# Designing a nanobody against a Pseudomonas DUF1652 protein

The target is a DUF1652 domain-containing protein from an unclassified Pseudomonas, possibly just one domain of it: MFLSALELRNIIESSFLPKRCQCSLSPDLKMTVKVFAEDGTDTLDLLRTDIDAQHLNSCREIHELIAGLRSDLYHHHGENEHHEVLGKAL

The starting nanobody: QVQLVQSGGGLVQAGGSLRLSCAASVRTFSIPNMGWYRQAPGKQRELVADIYLGGVTLYADSGKGRFTISRDNAKNTVYLQMNRLKPEDTAVYYCHALAYGGGVVDAWGQGTQVTVSS

Predicted starting complex, target first:
């Protein structure tokens, strides 16, 4: 892993602003990402666990991880917007 | 929808310096990730440098020590200072912005040519 755990967490958590995001990394380099709703509660809009951070060895891999997390988040809200609340920004 | 407008670039002699700028159209929030890529003819687009709101910077080896990425969060503007330029730095340089929050941003600038003559 070419970033420190702190640097990786900072990148991941800042990538979802203004949504609150918590990124934790276990000693075995498994990462958990929680992205919270913007309603002031602890309701999760996204939960991903068991992400293998050991193999994040390039800027490309970090960007691909972030893109995947954003896609997962967007699909949950996009599907709701597409079917239920058209035109509402996520 | 975010639009990225690039400025800077042009023709410079080897050993010279250039400063690239890229301004995002959005002013209601700071974009978490902005960066610079480049593409030379016949080559794949490659990362040059990334910067995040937390101040973390990432540099590709090709420009490490010669290039400096910086940002003005209030203006959502990212800069690339390129020093000691070499002919192999000749490429089209693209700004990239990536954000999530109220909507997905994945936007590219129009590209600016950098040409380094020997």
């Amino acid at each position: 892993m070419f970033l420190s755990a702190l640097e990786l967490r900072n990148i991941i958590e800042s990538s979802f602003l203004p949504k609150r995001c918590q990124c934790s990394l276990s000693p075995d380099l498994k990462m958990t990402v929680k992205v919270f709703a913007e309603d002031g509660t602890d309701t999760l809009d996204l939960l991903r666990t068991d992400i293998d951070a050991q193999h994040l060895n390039s800027c490309r891999e970090i960007h691909e991880l972030i893109a995947g997390l954003r896609s997962d988040l967007y699909h949950h809200h996009g599907e709701n917007e597409h079917h239920e609340v058209l035109g509402k920004a996520l | 929808q975010v639009q990225l407008v690039q400025s800077g670039g042009g023709l410079v002699q080897a050993g010279g310096s250039l400063r690239l700028s890229c301004a995002a159209s959005v002013r209601t929030f700071s974009i978490p990730n902005m960066g610079w890529y480049r593409q030379a003819p016949g080559k794949q687009r490659e990362l040059v440098a990334d910067i995040y709101l937390g101040g973390v910077t990432l540099y590709a080896d090709s420009g490490k020590g010669r290039f400096t990425i910086s940002r003005d969060n209030a203006k959502n503007t990212v800069y690339l200072q390129m020093n000691r330029l070499k002919p192999e730095d000749t490429a089209v340089y693209y700004c990239h912005a990536l954000a999530y929050g109220g909507g997905v941003v994945d936007a590219w600038g129009q590209g600016t040519q950098v040409t380094v003559s020997s």

The site spans target helices, including those bearing Ile11, His63 and Arg70, the loop around Leu17, and a strand from His83 to Leu86. Both chains are numbered sequentially, with no antibody numbering scheme.

All the structures and binding effects here are computed by a model, not measured at the bench. Each round makes replacements in the template, the best design so far, and they carry forward only if the variant beats it. The starting nanobody has no reliably modelled position on the target.

## The three binding loops

Q: Round 1 tries P32Y in CDR1. What does an aromatic ring do here?

A: The binder's Pro32 has no established contacts. The replacement is predicted to impair binding. The variant has no settled pose either, so contacts offer no explanation.

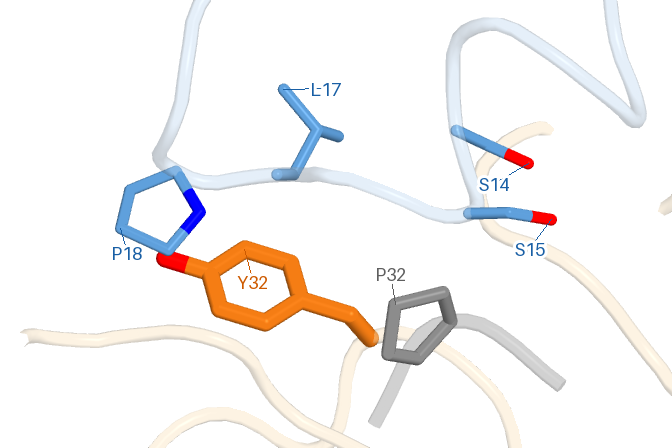
P32Y near target Ser14, Ser15, Leu17 and Pro18, with the old side chain gray, the new one orange and the target's residues blue. In every panel, a dashed line is a polar contact in that particular model; the text goes by what most predictions agree on, which may be fewer bonds.

Q: Round 2 pairs L58R in CDR2 with G102H in CDR3. How do two polar side chains fare?

A: Neither old residue has a known partner. The pair is expected to hurt, and the pose remains too uncertain to say why.

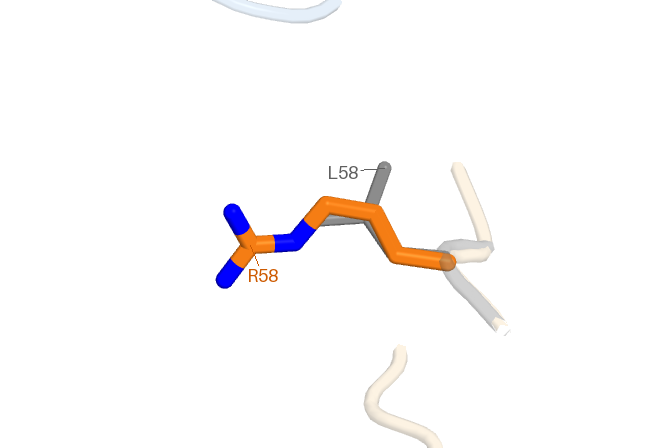
L58R, with the old binder laid onto the new pose and no target residue close enough to draw.

Q: Round 3 makes Y100M in CDR3. What follows from trading a ring for a flexible chain?

A: The binder's Tyr100 likewise has no defined contacts. This variant is more likely to bind, by the model, and becomes the template. A credible pose appears, with Met100 against the target's Phe16 and Arg70 and its backbone hydrogen-bonded to that of target Leu17. Methionine may bend into a space that suits a rigid ring poorly.

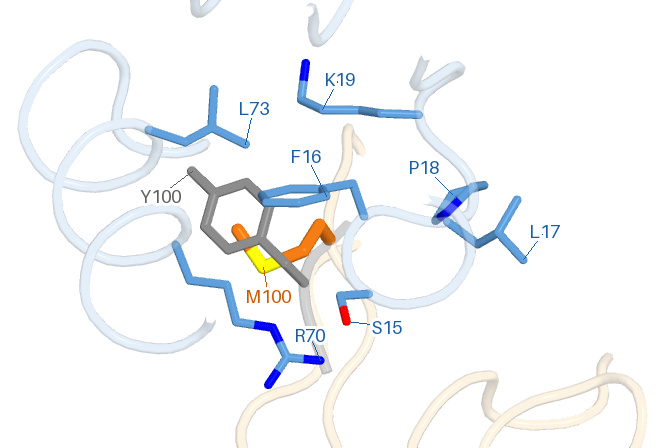
Y100M among target Phe16, Leu17, Lys19 and Arg70.

## Around the target's Leu17 and Arg70

Q: Round 4 combines N33I and L53Y. What does more nonpolar bulk do?

A: The binder's Asn33 hydrogen-bonds to target Arg70, while Leu53 grazes target Ser14 and Leu17. The combination is predicted to weaken binding, and the pose becomes uncertain. Isoleucine's side chain cannot make that hydrogen bond, though the tyrosine may share the blame.

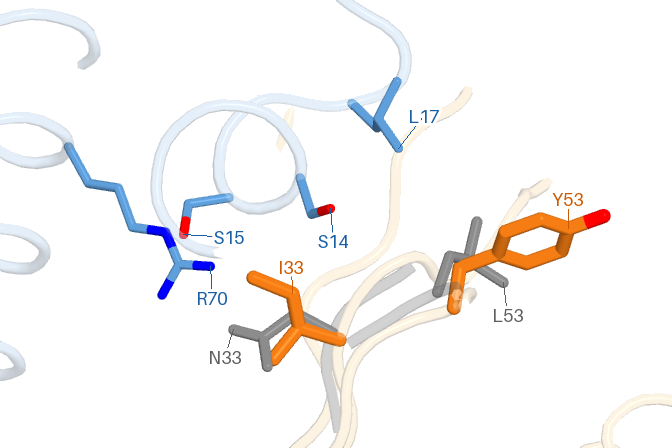
N33I and L53Y laid onto the earlier pose, near target Ser14, Leu17 and Arg70.

Q: Round 5 brings M100V and G101P. How does a stiffer CDR3 behave?

A: The binder's Met100 rests on target Phe16 and Arg70, and Gly101 brushes target Pro18, Lys19 and Glu38. These replacements are expected to hurt. No dependable pose remains, perhaps because valine lacks methionine's reach or proline restricts the turn.

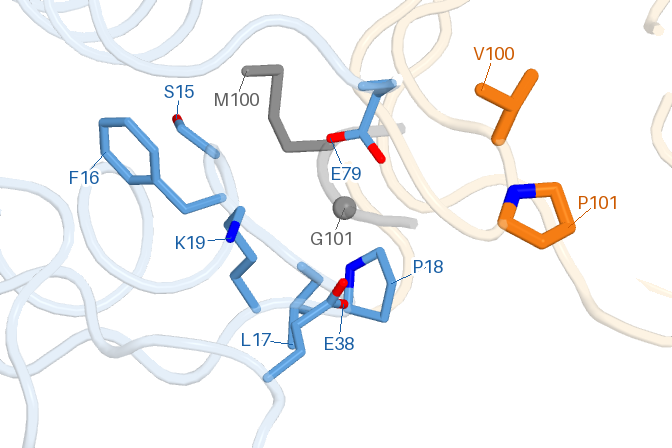
M100V and G101P laid onto the earlier pose, near target Phe16, Leu17, Pro18 and Lys19.

Q: What happens in round 6, with M100R and V104P?

A: The binder's Met100 has the same packing and its backbone bond to target Leu17; Val104 has no consistent partner. Binding is predicted to diminish, and the model cannot place the variant. Arginine could put like charge beside target Arg70, or proline could distort the loop.

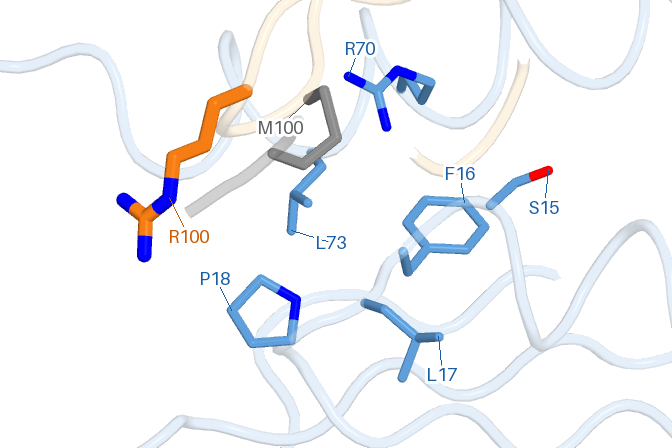
M100R near target Phe16, Leu17 and Arg70.

Q: Round 7 tests L53W with G102D. What do a large ring and an acid bring?

A: The binder's Leu53 only skims target Ser14 and Leu17, and Gly102 hydrogen-bonds through its backbone to target Glu38. By the model, this variant is less likely to bind. Its position is unresolved; repulsion between aspartate and Glu38 is one possible cause.

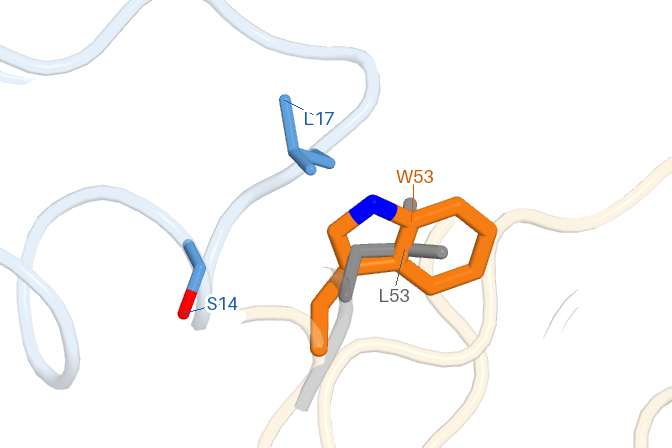
L53W near target Ser14 and Leu17.

Q: Round 8 revisits L53Y, now with Y59L. How does this pairing do?

A: Both binder residues are peripheral, Leu53 by target Ser14 and Leu17, and Tyr59 by target Cys59. The pair is predicted to impair binding and leaves no clear pose. Such light contacts explain little. Aromatics at 53 keep appearing in weaker predictions, but never alone.

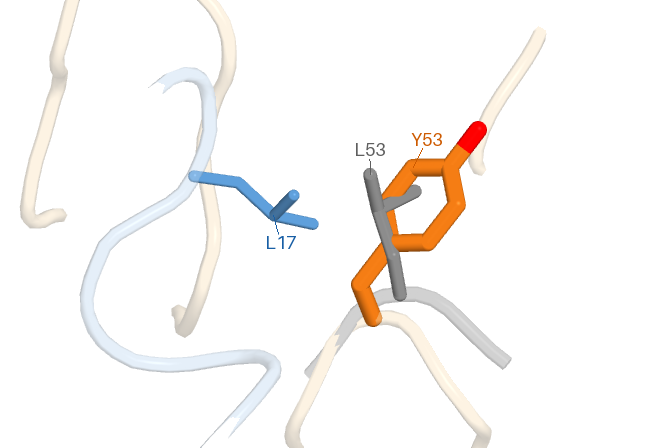
L53Y beside target Leu17.

Q: What comes of N33Y and G101E in round 9?

A: The binder's Asn33 bonds to target Arg70, and Gly101 sits lightly by target Pro18, Lys19 and Glu38. The changes are expected to hurt, and the pose is no longer trustworthy. Tyrosine may be too long to reproduce asparagine's bond, or the loop may need glycine's flexibility.

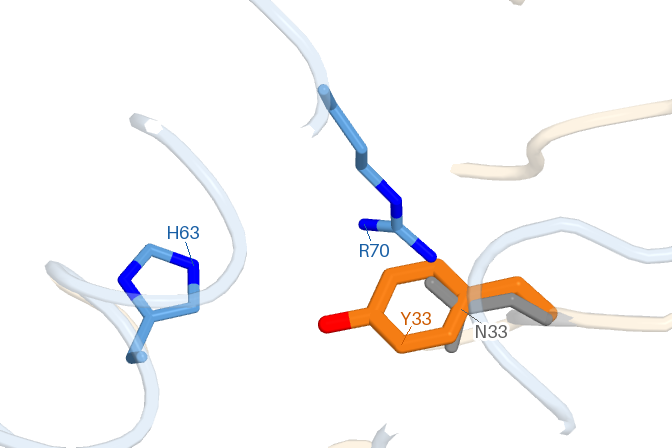
N33Y laid onto the earlier pose, near target His63 and Arg70.

## The helical face and CDR3

Q: Round 10 makes L58F and V104I. What is the effect of slightly larger hydrophobes?

A: The binder's Leu58 nestles against target Cys59 and Ile62, while Val104 has no regular contact. Predicted binding weakens, with no firm placement. Phenylalanine might crowd the helix, although its effect cannot be separated from isoleucine's.

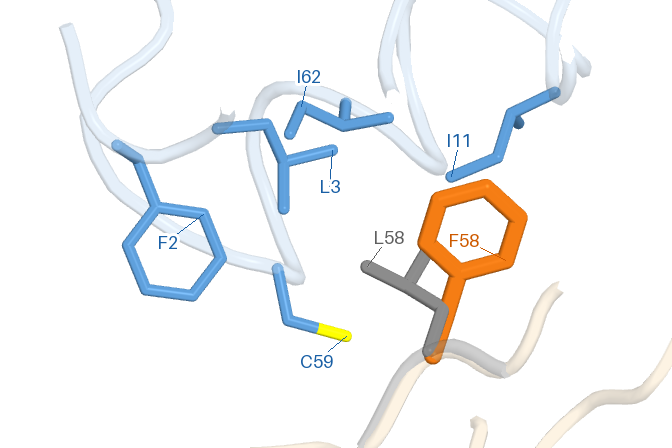
L58F laid onto the earlier pose, near target Leu3, Ile11, Cys59 and Ile62.

Q: Round 11 joins Y52L to L98I. How do these aliphatic replacements fare?

A: The binder's Tyr52 lies on target Ile11 and Ser14, and Leu98 on target Arg70. This variant is far less likely to bind, by the model, and has no convincing pose. Leucine may cover less helix than the ring does, and isoleucine's early branch may fit poorly against Arg70.

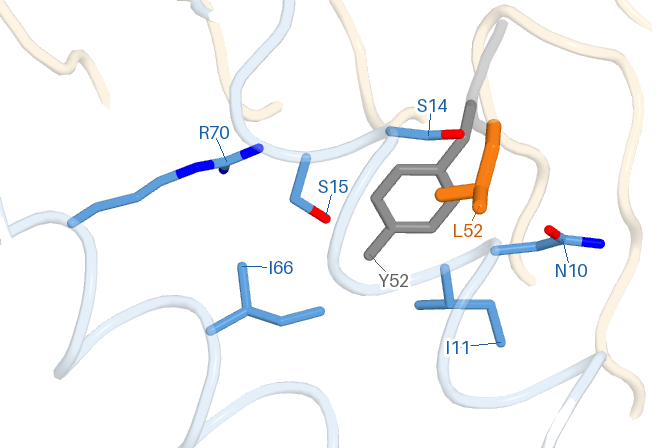
Y52L near target Ile11, Ser14, Ile66 and Arg70.

Q: And G101A with V104L, in round 12?

A: The binder's Gly101 just reaches target Pro18, Lys19 and Glu38; Val104 touches nothing steadily. The pair is predicted to diminish binding, and the pose is again in doubt. Every variant lacking Gly101 fares worse, hinting at a backbone preference, but each carries a second replacement.

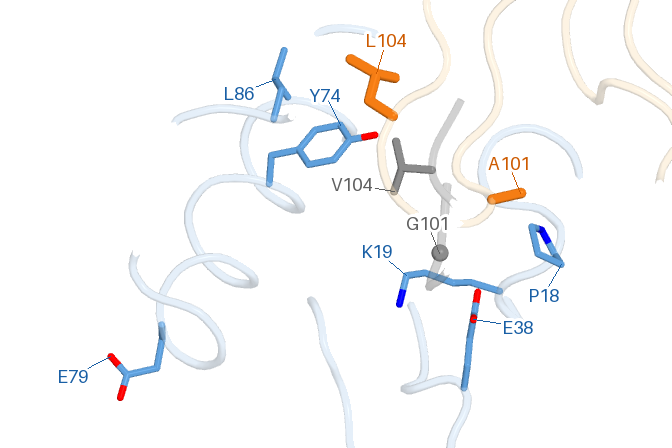
V104L and G101A near target Pro18, Lys19, Glu38 and Tyr74.

Q: Round 13 tries L98Y alone. What does a ring change here?

A: The binder's Leu98 leans on target Arg70. Predicted binding stays about the same, so the template is unchanged. Tyr98 leans on the same arginine, apparently adding little, while binder Tyr52 loses its packing on target Ser14.

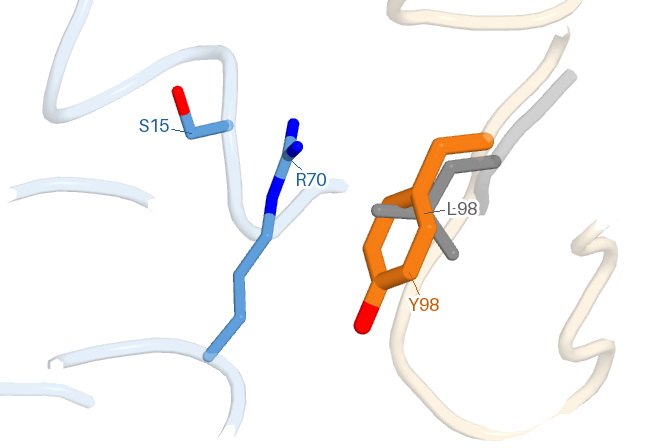
L98Y near target Ser15 and Arg70.

Q: Round 14 combines P32N and L98H. What do polar groups do at these positions?

A: The binder's Pro32 packs against target Leu17, and Leu98 against target Arg70. Together the replacements are predicted to strengthen binding greatly, and both enter the template. Asn32 hydrogen-bonds to the target backbone at Ser14 and Leu17 and rests on Ser15. His98 both packs against and hydrogen-bonds to target Arg70 and Tyr74.

The pose shifts too. Binder Tyr52, Val56 and Met100 gain target Ile66, Leu3 and Lys19, respectively. Tyr52 leaves target Ser14, and the backbone bonds from Met100 and Gly102 disappear. The new directional bonds plausibly outweigh those losses, though this round cannot divide the credit.

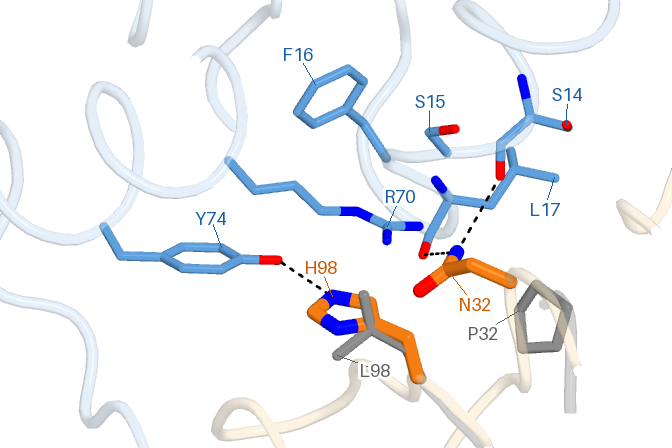
P32N and L98H among target Ser14, Ser15, Leu17, Arg70 and Tyr74.

## The edges of the interface

Q: Round 15 makes D50L and Y59W in CDR2. What does extra nonpolar surface do?

A: The binder's Asp50 and Tyr59 graze target His63 and Cys59, respectively. The pair is expected to hurt. Leu50 now packs on His63, but the binder's framework Leu47 loses that contact, and Trp59 remains marginal. One contact seems simply to displace another.

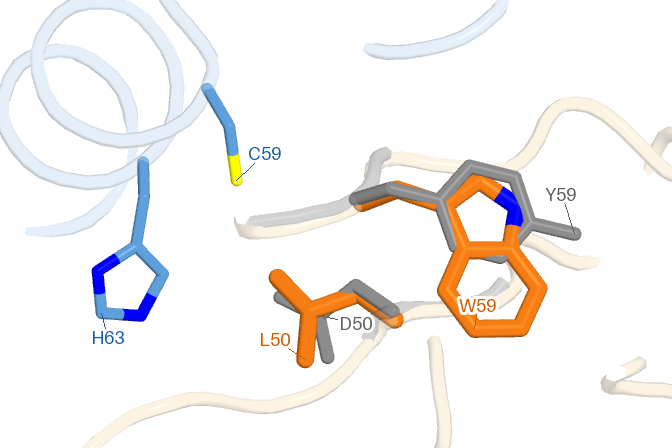
D50L and Y59W near target Cys59 and His63.

Q: Round 16 introduces S30I and G103R. How do longer side chains fare in CDR1 and CDR3?

A: The binder's Ser30 scarcely meets target Leu17, and Gly103 scarcely meets target Asn80. The pair is predicted to boost binding and joins the template. Ile30 covers target Leu17 and Pro18. Arg103 lies along target His82 and Glu84, forming a salt bridge with the latter. Binder Met100 adds packing on target Leu17, while Val104 packs on target His83 and pairs backbones with Glu84. Both replacements suit their neighbours, and either could drive the gain.

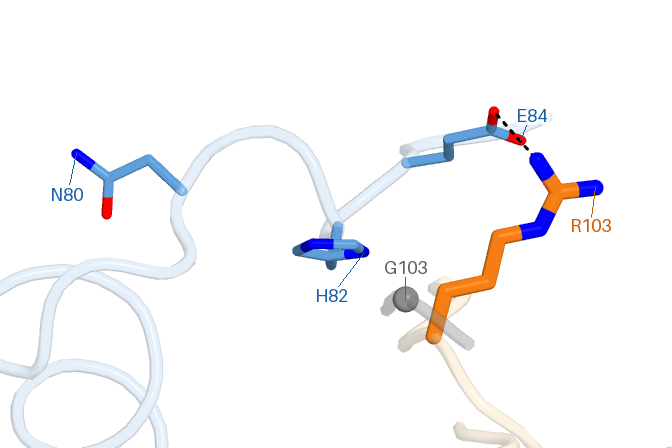
G103R near target Asn80, His82 and Glu84.

## The target's Ser14 backbone and Tyr74

Q: Round 17 tries N32K. What happens when an amide becomes a long cation?

A: The binder's Asn32 bonds to the target backbone at Ser14 and Leu17 and touches Ser15. Lysine is predicted to impair binding severely, and no reliable pose survives. It probably cannot match the geometry of the short amide, which both donates and accepts hydrogen bonds.

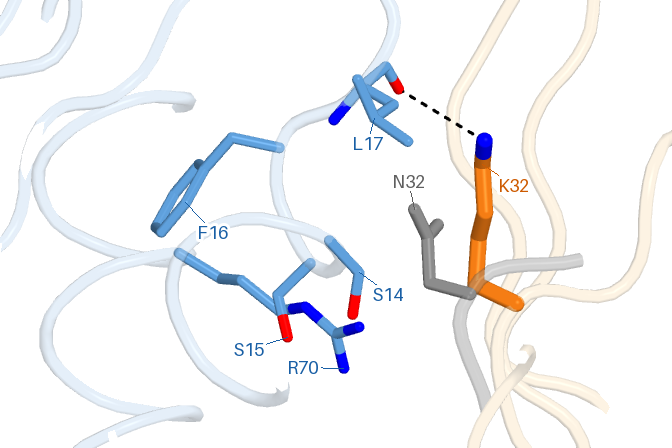
N32K near target Ser14, Ser15, Leu17 and Arg70.

Q: Round 18 restores the original residue with H98L. What follows?

A: The binder's His98 packs and hydrogen-bonds with target Arg70 and Tyr74. Reverting it is expected to hurt a great deal. Leucine keeps only the packing on Arg70, and binder Met100 loses target Leu17 and Lys19. This isolates histidine's contribution in the present template, which probably comes from its polar ring.

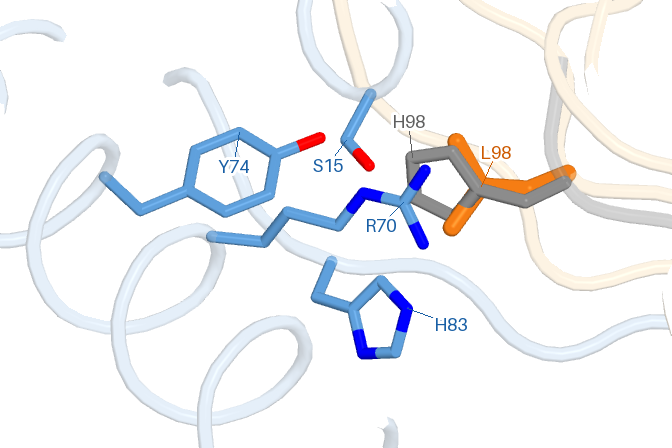
H98L near target Arg70, Tyr74 and His83.

Q: Round 19 makes H98Y. How does a different polar ring compare?

A: The binder's His98 again starts out engaging target Arg70 and Tyr74. Tyrosine is predicted to weaken binding, though less than leucine. It packs on Arg70 without either hydrogen bond, and binder Val104 loses target Tyr74. Its hydroxyl probably sits too far out to replace histidine's nitrogens.

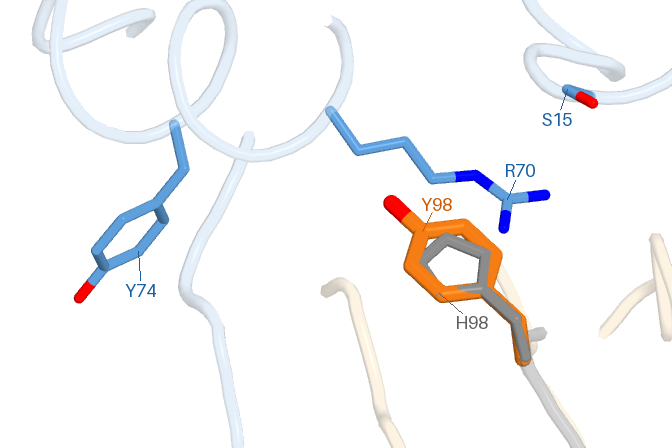
H98Y near target Ser15, Arg70 and Tyr74.

## What this target wants

The best design comes from round 16 and carries S30I, P32N, L98H, Y100M and G103R. It has a confidently modelled interface and is far more likely to bind than the start, by the model.

Its sequence: QVQLVQSGGGLVQAGGSLRLSCAASVRTFIINNMGWYRQAPGKQRELVADIYLGGVTLYADSGKGRFTISRDNAKNTVYLQMNRLKPEDTAVYYCHAHAMGGRVVDAWGQGTQVTVSS

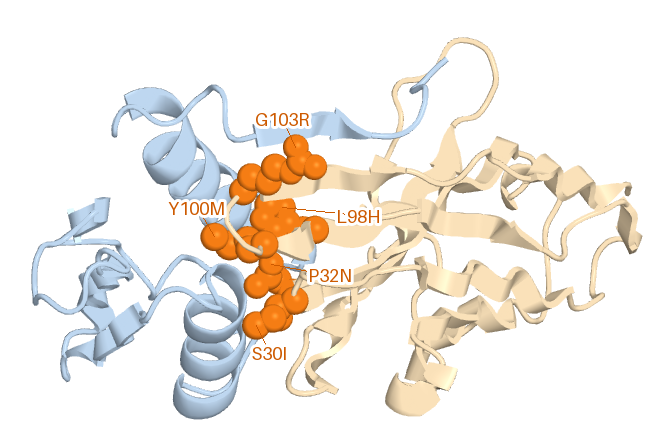
The whole final complex, with the target pale blue, the binder pale orange and side chains that differ from the start as orange spheres.

The predictions favor compact hydrogen-bonding side chains at the centre: binder His98 against target Arg70 and Tyr74, and Asn32 against the target backbone at Ser14 and Leu17. Beside them, flexible, nonpolar Met100 lies on target Phe16, Leu17 and Lys19. These three have support from single replacements. Evidence is less direct for nonpolar Ile30 on target Leu17 and Pro18, and for positively charged Arg103 at target Glu84.

Inherited residues complete the modelled interface. Binder Asn33 and Tyr37 hydrogen-bond to target Arg70 and His63, while Leu47, Tyr52, Val56 and Leu58 cover the helical patch around target Ile11, Cys59, Ile62 and Ile66. Binder Val104, Asp106 and Trp108 pair their backbones with the target's His82 to Leu86 stretch.

The predictions argue against lysine at binder position 32, leucine or tyrosine at 98, and tyrosine at 100. Paired replacements also suggest caution about losing Asn33, Tyr52 or Gly101, or enlarging 53 and 58. Overall, the model favors side chains matched in length and polarity to their partners over added bulk.